# Reading a nanobody's interface with a four-helix bundle

The target is a four-helix bundle protein from Polyangium fumosum, possibly one domain of a longer chain.

Target sequence: MPACSGGARPSRPRRPRASRSGRLRAVRGFASQPCTTLRARAWDRGPRSGKEVAMALKIYSVTIEMLRRLRPVIEKIGGKDANLADQLRRAATSVPLNLHEGAYSQGRNERARWHTAMGSAAEVRACLDVAEALGYVEAVDHGLRDSLDHIIATLYRLTQR

Starting nanobody: QVKLQESGGGLVQPGESLTLSCAVSVRFGKVADMGWYRQAPGKQREMVASIFNPDFIDYLDSVKGRFTVSRDNTKNTVKLQMNSLKPEDTAIYYCNALVRSGDRYQDYWGQGTQVTVSS

Here is the predicted structure of the unmutated complex.
């Protein structure tokens, strides 16, 4: 069982390292406590190509824009079903955070983060489907749903490699 | 189900151009992403170009500036314009589409079209 220790190697960007602690204080109902030692093993896949990292960073802006467009939808759902709105909010925020974390991780840890991001994006789609089916919102904007397809397609490519 | 039909391969001399085209037929589902991969003998298959839309295109470094990918969403067609071809571009080129059916995403591949650039 891995223990918590300093994980990610510092990268060369001038930006601060991403922090995971604030996101993981989420409310009850979350699946796991992810504080573990992240140590790459020798059998892990070698370093990712610069293209995979560039792809992850490029799609990151799409995930942030998705959040901006989801904001009024989450608010409208929240007026009728607070639990669904909270579930949607948690899933949506998980997407860019896990995508970002994966871009700075190595080996199996990067794929695990991107798999989590992909699952979270799928959950966003499911929450929107439920909200539409229950009449909480009208048909969600086609552009927002296209953004979800874009995000999931990109994560599919990143996790298949 | 999902069918991909490639066309446009062939034998050319260095410096010449080819255009590859691929039509994707989907009975149920939506084409999310399209692209072109290639595989030379004894090498791993590599992405040459991928396109979600005109603002989100990715190219293999060695083809950037020479190859141009485009997509027609009304016909679900992806094209690869290959200019200034070199012998190292010789490979089988495969069309690829990622298709969403319901809540599942799956890759589909064409049978491949040979591009040969004489040395």
């Amino acid at each position: 069982m891995p223990a918590c220790s300093g994980g990610a190697r510092p990268s060369r960007p001038r930006r601060p390292r991403a922090s995971r602690s604030g996101r993981l204080r989420a409310v009850r109902g979350f699946a796991s406590q992810p504080c573990t030692t992240l140590r790459a093993r020798a059998w892990d896949r070698g370093p990712r190509s610069g293209k995979e990292v560039a792809m992850a960073l490029k799609i990151y802006s799409v995930t942030i824009e998705m959040l901006r467009r989801l904001r009024p939808v989450i608010e409208k759902i929240g007026g009728k079903d607070a639990n669904l709105a909270d579930q949607l909010r948690r899933a949506a925020t998980s997407v860019p955070l896990n995508l970002h974390e994966g871009a700075y991780s190595q080996g199996r840890n990067e794929r695990a983060r991107w798999h989590t991001a992909m699952g979270s994006a799928a959950e966003v789609r499911a929450c929107l489907d439920v909200a539409e089916a229950l009449g909480y919102v009208e048909a969600v904007d086609h552009g927002l749903r296209d953004s979800l397809d874009h995000i999931i397609a990109t994560l599919y490519r990143l996790t298949q490699r | 189900q999902v069918k991909l039909q490639e066309s446009g391969g062939g034998l050319v001399q260095p410096g010449e151009s080819l255009t590859l085209s691929c039509a994707v037929s989907v009975r149920f589902g939506k084409v999310a992403d399209m692209g072109w991969y290639r595989q030379a003998p004894g090498k791993q298959r590599e992405m040459v170009a991928s396109i979600f839309n005109p603002d989100f295109i990715d190219y293999l470094d060695s083809v950037k500036g020479r190859f141009t990918v485009s997509r027609d969403n009304t016909k679900n067609t992806v094209k690869l314009q290959m200019n200034s071809l070199k012998p190292e571009d010789t490979a089988i080129y495969y069309c690829n589409a990622l298709v969403r059916s319901g809540d599942r995403y799956q890759d589909y591949w064409g049978q491949g079209t040979q591009v040969t650039v004489s040395s």

The site is mostly helical, running from target Lys51 to Val62 and from Asp146 to Gln160, and including Arg125. Numbering is sequential along each chain, not by an antibody scheme. All structures and binding outcomes here are computed; none is measured.

## Trial 1

N53T and D58Y alter the binder's CDR2. Asn53 has no steady contact, while Asp58 forms a salt bridge with target Lys51. Is the effect on affinity positive, negative or null?

Prediction: Negative. The pose shifts, Thr53 stays unengaged, and Tyr58 trades the bridge for packing against target Met55 and Lys58. These contacts do not settle which mutation is responsible. The starting design remains the running best.

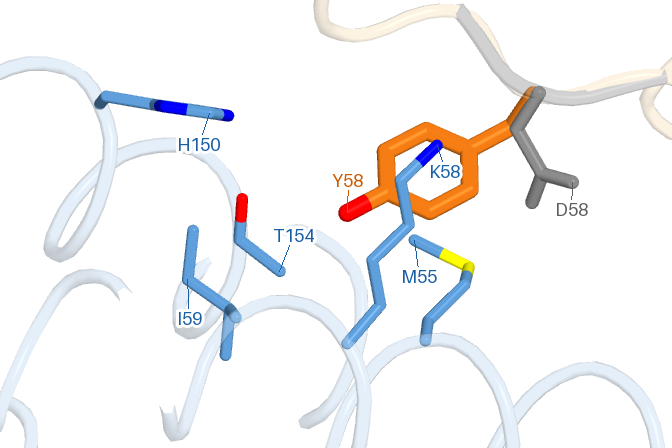
D58Y near target Met55 and Lys58, with the old side chain gray, the new one orange and target residues blue. In every panel, a dashed line is a polar contact in that particular model; a bond that most other predictions lack is treated as absent in the text.

## Trial 2

F52S replaces a CDR2 ring lying against target Asp149 and His150. L98W enlarges a CDR3 side chain resting on target Ala153 and Tyr156. Do they weaken the interaction?

Prediction: Yes, greatly. No reliable pose emerges, so any explanation is tentative: serine may leave a hollow, or tryptophan may crowd the helix. Neither is kept.

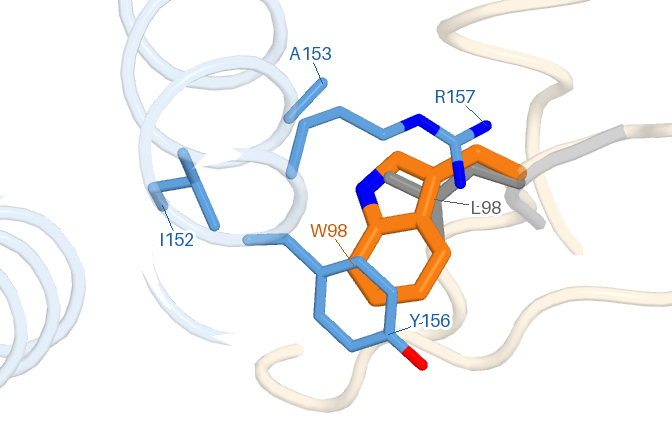
L98W laid onto the earlier pose, near target Ala153 and Tyr156.

## Trial 3

F56P changes a CDR2 residue packed against target Lys58, Val62 and His150. A97I changes a CDR3 residue without steady contacts. Does this variant bind more tightly or more loosely than the running best?

Prediction: Far more loosely. Its placement is uncertain, and it is dropped. Proline removes the aromatic surface and restricts the backbone, either of which could hurt.

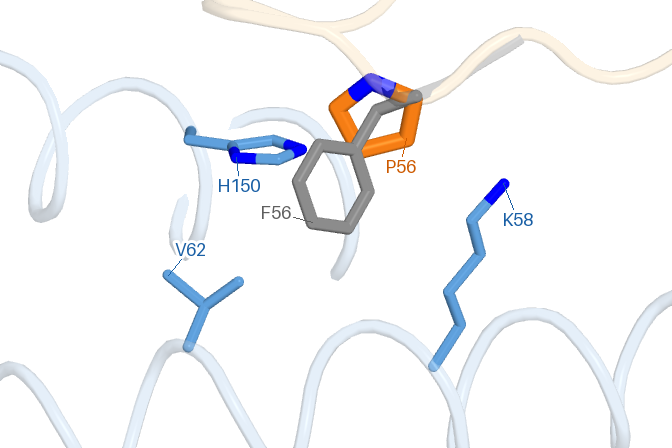
F56P laid onto the earlier pose, near target Lys58, Val62 and His150.

## Trial 4

Y105T and Q106R sit in CDR3. Tyr105 hydrogen-bonds to target Arg125 and Asp149 and packs against Ile152; Gln106 has no lasting contact. How is recognition of the target altered?

Prediction: It worsens sharply, and both are discarded. In a shifted pose, Thr105 keeps only the bond to target Arg125, and Arg106 finds no partner. Threonine is probably too short to cover tyrosine's patch.

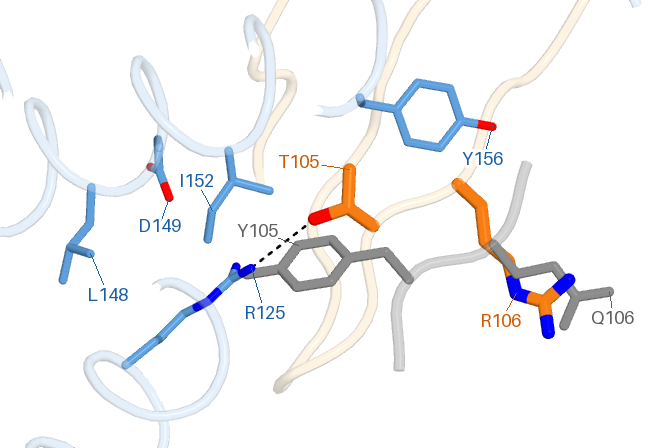
Y105T and Q106R with target Arg125, Asp149 and Ile152.

## Trial 5

I57E changes a CDR2 residue that grazes target Lys58. N96L removes a CDR3 hydrogen bond to target Arg157. Is this a gain, a loss or neutral for binding?

Prediction: A loss, so neither stays. The binder moves, Glu57 still only grazes the lysine, and Leu96 packs against the arginine. Nonpolar contact may be a poor substitute for that hydrogen bond.

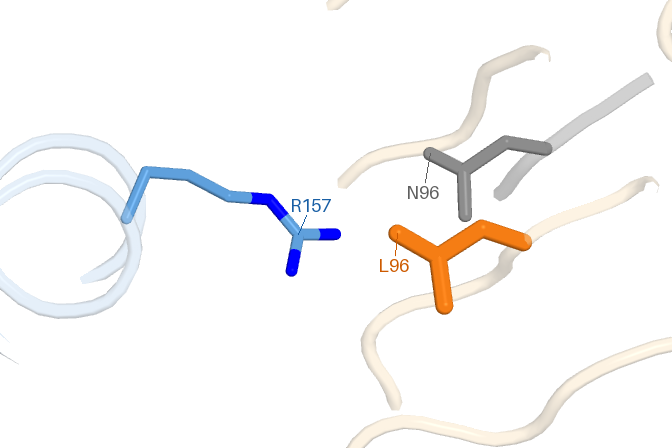
N96L beside target Arg157.

## Trial 6

D58Y again replaces the bridge to target Lys51, now with L98F at the contact with target Ala153 and Tyr156. Does binding rise?

Prediction: No, it falls steeply, and the pair is dropped. Tyr58 meets target Met55 and Lys58, while Phe98 moves to Arg157. Binder Tyr59, Asn96 and Tyr105 each lose a hydrogen bond, suggesting that the added bulk displaces the binder.

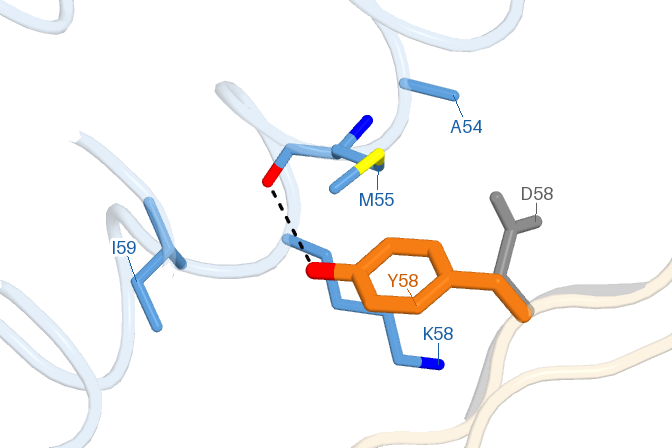
D58Y near target Met55, Lys58 and Ile59.

## Trial 7

D33E lengthens a CDR1 acid paired with target Arg157, D58Y replaces the acid paired with target Lys51, and D103A trims a CDR3 residue skimming target Arg125. Is the effect on affinity positive, negative or null?

Prediction: Positive, and all three enter the running best. Glu33 keeps its salt bridge and adds packing, Tyr58 lies against target Lys51, Met55 and Lys58, and Ala103 remains peripheral. As the pose shifts, binder Phe52 reaches target Met55 and Ala153, and framework Met47 reaches Lys51. Broader packing may outweigh the lost polar contacts, but D58Y's earlier showings caution against crediting it alone.

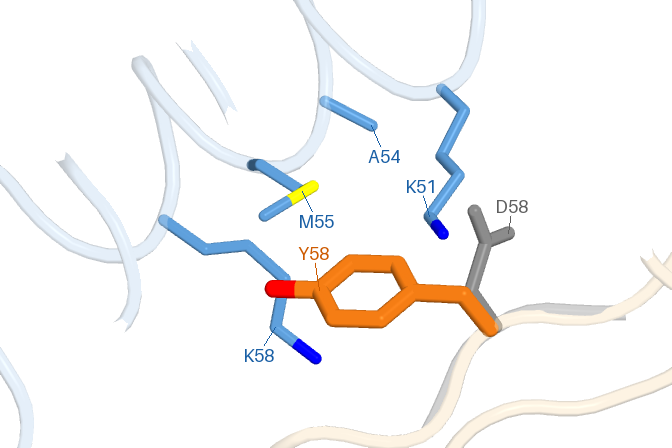
D58Y near target Lys51, Met55 and Lys58.

## Trial 8

F52N and F56T replace rings that together cover target Met55, Lys58, Ile59, Val62, His150, Ala153 and Thr154. D107Q neutralizes a CDR3 acid bonded to target Arg157 and Gln160. Do they weaken the interaction?

Prediction: Yes, severely, and none is retained. Asn52 and Thr56 touch only target His150, and Gln107 merely rests on Tyr156. Losing both nonpolar coverage and a salt bridge is the likely cost.

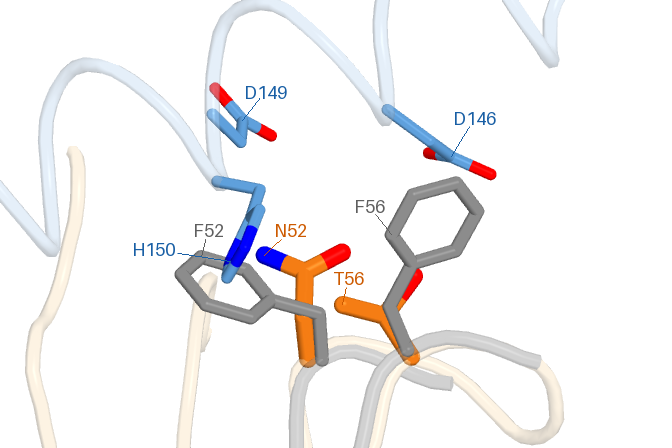
F52N and F56T near target Asp146, Asp149 and His150.

## Trial 9

R100S removes a CDR3 arginine that pairs with target Asp149 but sits near the like-charged Arg125. Y105D replaces a ring that hydrogen-bonds to target Arg125 and covers Ile152, Ala153 and Tyr156. Is binding tighter or looser?

Prediction: Looser, so the running best stands. Ser100 hydrogen-bonds to target Arg125, and Asp105 forms a salt bridge with it. Better charge matching there apparently cannot repay the lost packing and the bridge to target Asp149.

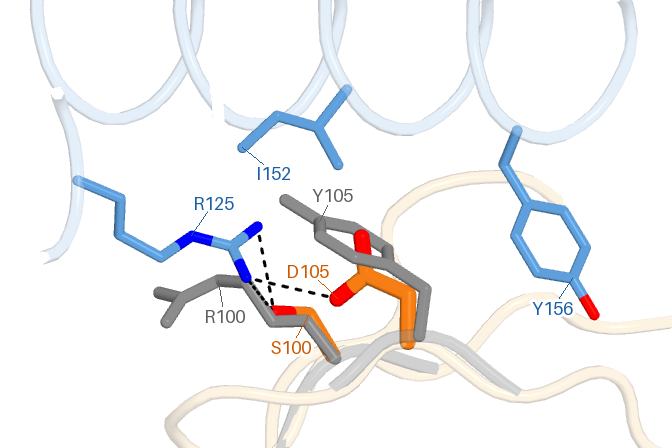
R100S and Y105D near target Arg125, Ile152 and Tyr156.

## Trial 10

F52T shrinks the ring touching target Met55, His150, Ala153 and Thr154. Y108W changes a CDR3 residue with no steady contact. How is recognition altered?

Prediction: It worsens, and both are set aside. The pose shifts, Thr52 reaches only target His150, and Trp108 stays uninvolved. A small side chain probably cannot span the two helical stretches.

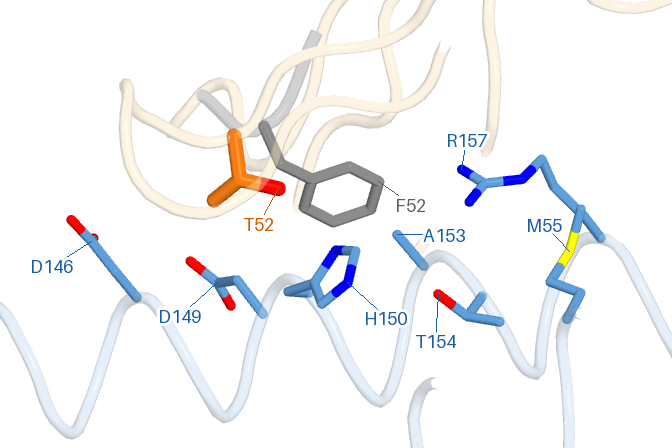
F52T with target Met55, His150, Ala153 and Thr154.

## Trial 11

Y58I replaces the ring on target Lys51, Met55 and Lys58. L98F alters the contact with target Ala153, Tyr156 and Arg157, and D107F removes bonds to target Arg157 and Gln160. Gain, loss or neutral for binding?

Prediction: A large loss; none is kept. Ile58 misses target Lys51, and both new rings pack against Tyr156. Binder Phe52 loses much of its footing, so the extra CDR3 bulk may unseat CDR2 as well as sacrificing a salt bridge.

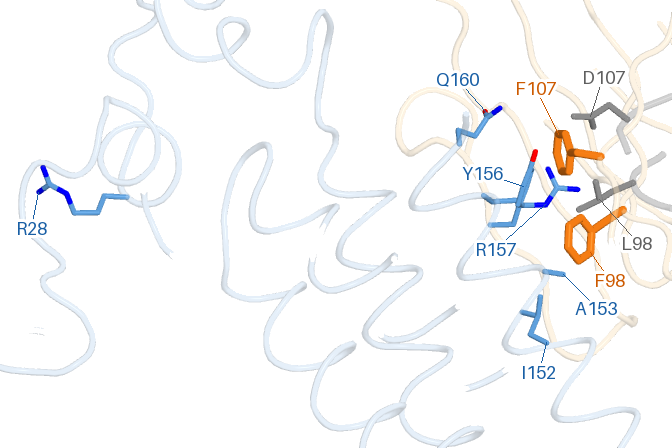
L98F and D107F near target Ala153, Tyr156 and Arg157.

## Trial 12

V31I changes a CDR1 residue without steady contacts, and I57T a CDR2 residue that brushes target Lys58. Does binding rise?

Prediction: It does, and both join the running best. Neither gains a contact itself. In the shifted pose, binder Glu33 forms a salt bridge with target Lys51, and Tyr105 a backbone hydrogen bond with target Tyr156. The benefit may be indirect, through loop positioning.

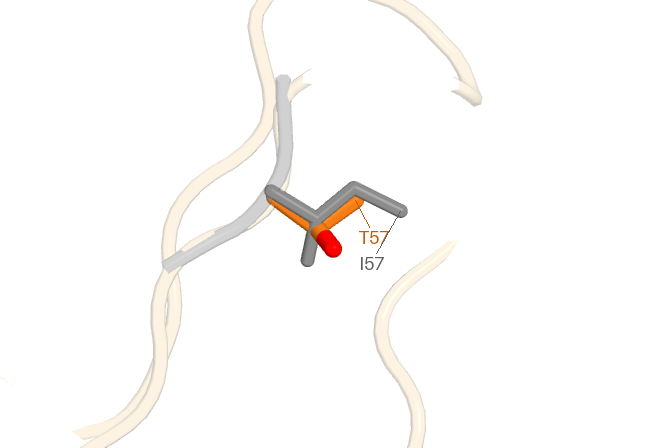
I57T, with no target residue close enough to be drawn.

## Trial 13

F56D, Y58W and Y105V replace three binder rings. Phe56 touches target Lys58, Val62 and His150; Tyr58 touches target Lys51, Ala54, Met55 and Lys58; Tyr105 touches target Ile152, Ala153 and Tyr156. Is the effect on affinity positive, negative or null?

Prediction: Strongly negative, and all are dropped. The modelled complex is too uncertain to read, though shrinking two rings plausibly strips away much of the packing.

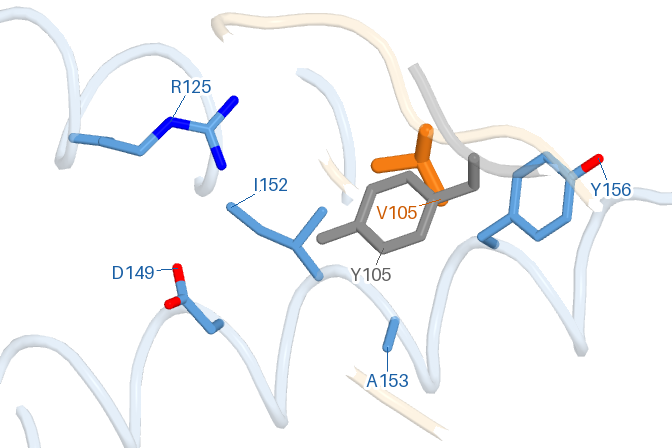
Y105V with target Ile152, Ala153 and Tyr156.

## Trial 14

F52L replaces the ring on target Met55, His150, Ala153 and Thr154. N53K puts a positive charge where the binder only skims target His150. Do they weaken the interaction?

Prediction: Yes, greatly, so neither stays. Lys53 gains a salt bridge with target Asp146 and packs against His150, but Leu52 retains only that histidine as the binder moves. Being nonpolar seems insufficient at binder position 52 without the ring's breadth.

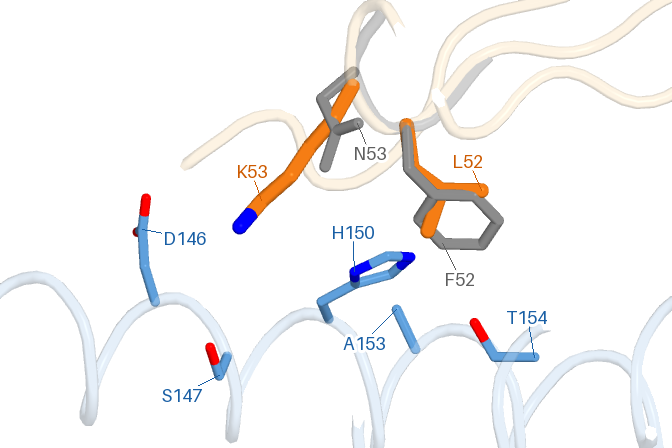
F52L and N53K near target Asp146, His150 and Ala153.

## Trial 15

F56M replaces the ring against target Lys58, Val62 and His150. Y105F removes the hydroxyl from the ring on target Ile152, Ala153 and Tyr156. Is binding tighter or looser?

Prediction: Much looser, and both are discarded. Met56 exchanges target Val62 for Ile59, while Phe105 keeps its packing but loses a backbone hydrogen bond to target Tyr156. These modest changes do not readily explain so large a drop.

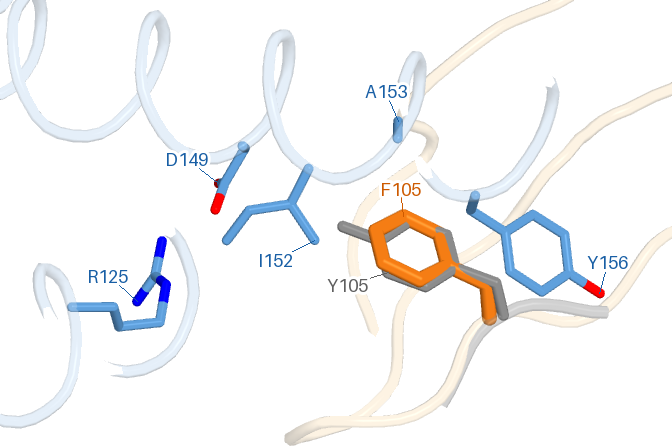
Y105F with target Ile152, Ala153 and Tyr156.

## Trial 16

L98E introduces an acid where leucine packs against target Tyr156 and Arg157. Y105Q replaces the ring covering target Ile152, Ala153 and Tyr156. How is recognition altered?

Prediction: It worsens sharply, and the running best is unchanged. No dependable pose is found. Polar side chains may suit this largely nonpolar patch poorly, despite the nearby arginine.

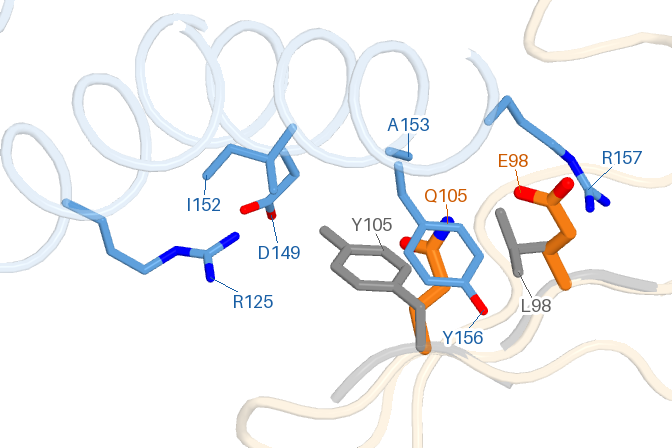
L98E and Y105Q laid onto the earlier pose, near target Ile152, Tyr156 and Arg157.

## Trial 17

A32S adds a hydroxyl to a CDR1 residue just reaching target Ala153. N53T changes the residue skimming target His150. Gain, loss or neutral for binding?

Prediction: A gain, and both are carried forward. Ser32 hydrogen-bonds to target Asp149, while Thr53 stays peripheral. Binder Tyr105 also bonds to that aspartate and Lys30 packs against it, although the two bonds gained in trial 12 disappear. Better pairing around target Asp149 may explain the result, but neither mutation is isolated.

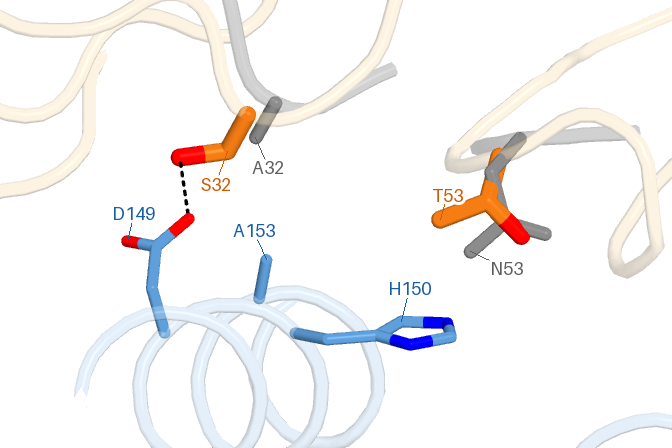
A32S and N53T near target Asp149, His150 and Ala153.

## Trial 18

F56Y adds a hydroxyl to the ring on target Lys58, Ile59, Val62 and His150. Y58T shrinks the side chain on target Met55 and Lys58. Does binding rise?

Prediction: No, it falls steeply, and neither is kept. Tyr56 holds only target Val62 and His150, Thr58 hardly reaches target Lys58, and binder Phe52 loses target Met55. Thinner packing along this helix is the probable cause.

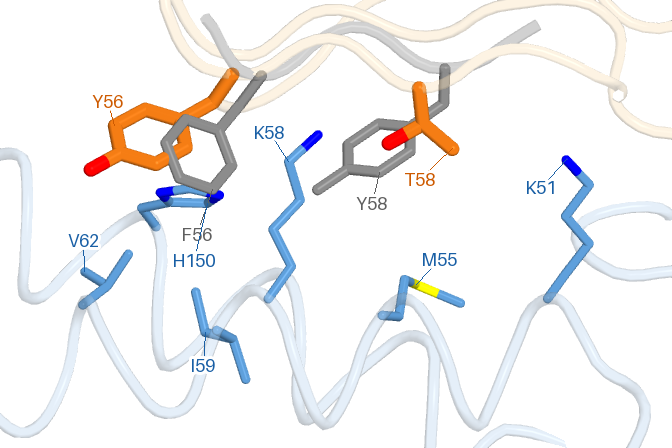
F56Y and Y58T with target Met55, Lys58, Val62 and His150.

## The overall best

The design from trial 17 carries V31I, A32S, D33E, N53T, I57T, D58Y and D103A. It is predicted to bind far better than the start, with a confidently modelled interface.

Final sequence: QVKLQESGGGLVQPGESLTLSCAVSVRFGKISEMGWYRQAPGKQREMVASIFTPDFTYYLDSVKGRFTVSRDNTKNTVKLQMNSLKPEDTAIYYCNALVRSGARYQDYWGQGTQVTVSS

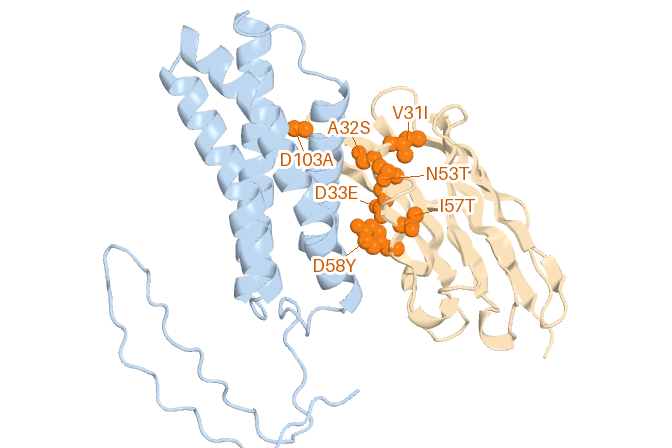
The final complex, with the target pale blue, the binder pale orange and side chains that differ from the start as orange spheres.

## What this target wants

No mutation is tried alone, so these preferences are inferences. The predictions favor phenylalanine at binder positions 52 and 56, covering the surface around target Met55, Val62 and His150. Alongside them, binder Tyr58 suits target Met55 and Lys58, though its value depends on the accompanying mutations. Binder Leu98 and Tyr105 cover the patch at target Ile152, Ala153 and Tyr156.

Around this packing, the predictions favor polar partners: binder Glu33, Asn96 and Asp107 for target Arg157, and binder Ser32, Arg100 and the Tyr105 hydroxyl for target Asp149.

They disfavor replacing binder Phe52, Phe56 or Tyr105, even conservatively, putting an aromatic ring or an acid at position 98, and removing the charge at 107. A new salt bridge does not appear to repay lost ring packing. Small changes at the edge of the interface, with those rings intact, look more promising.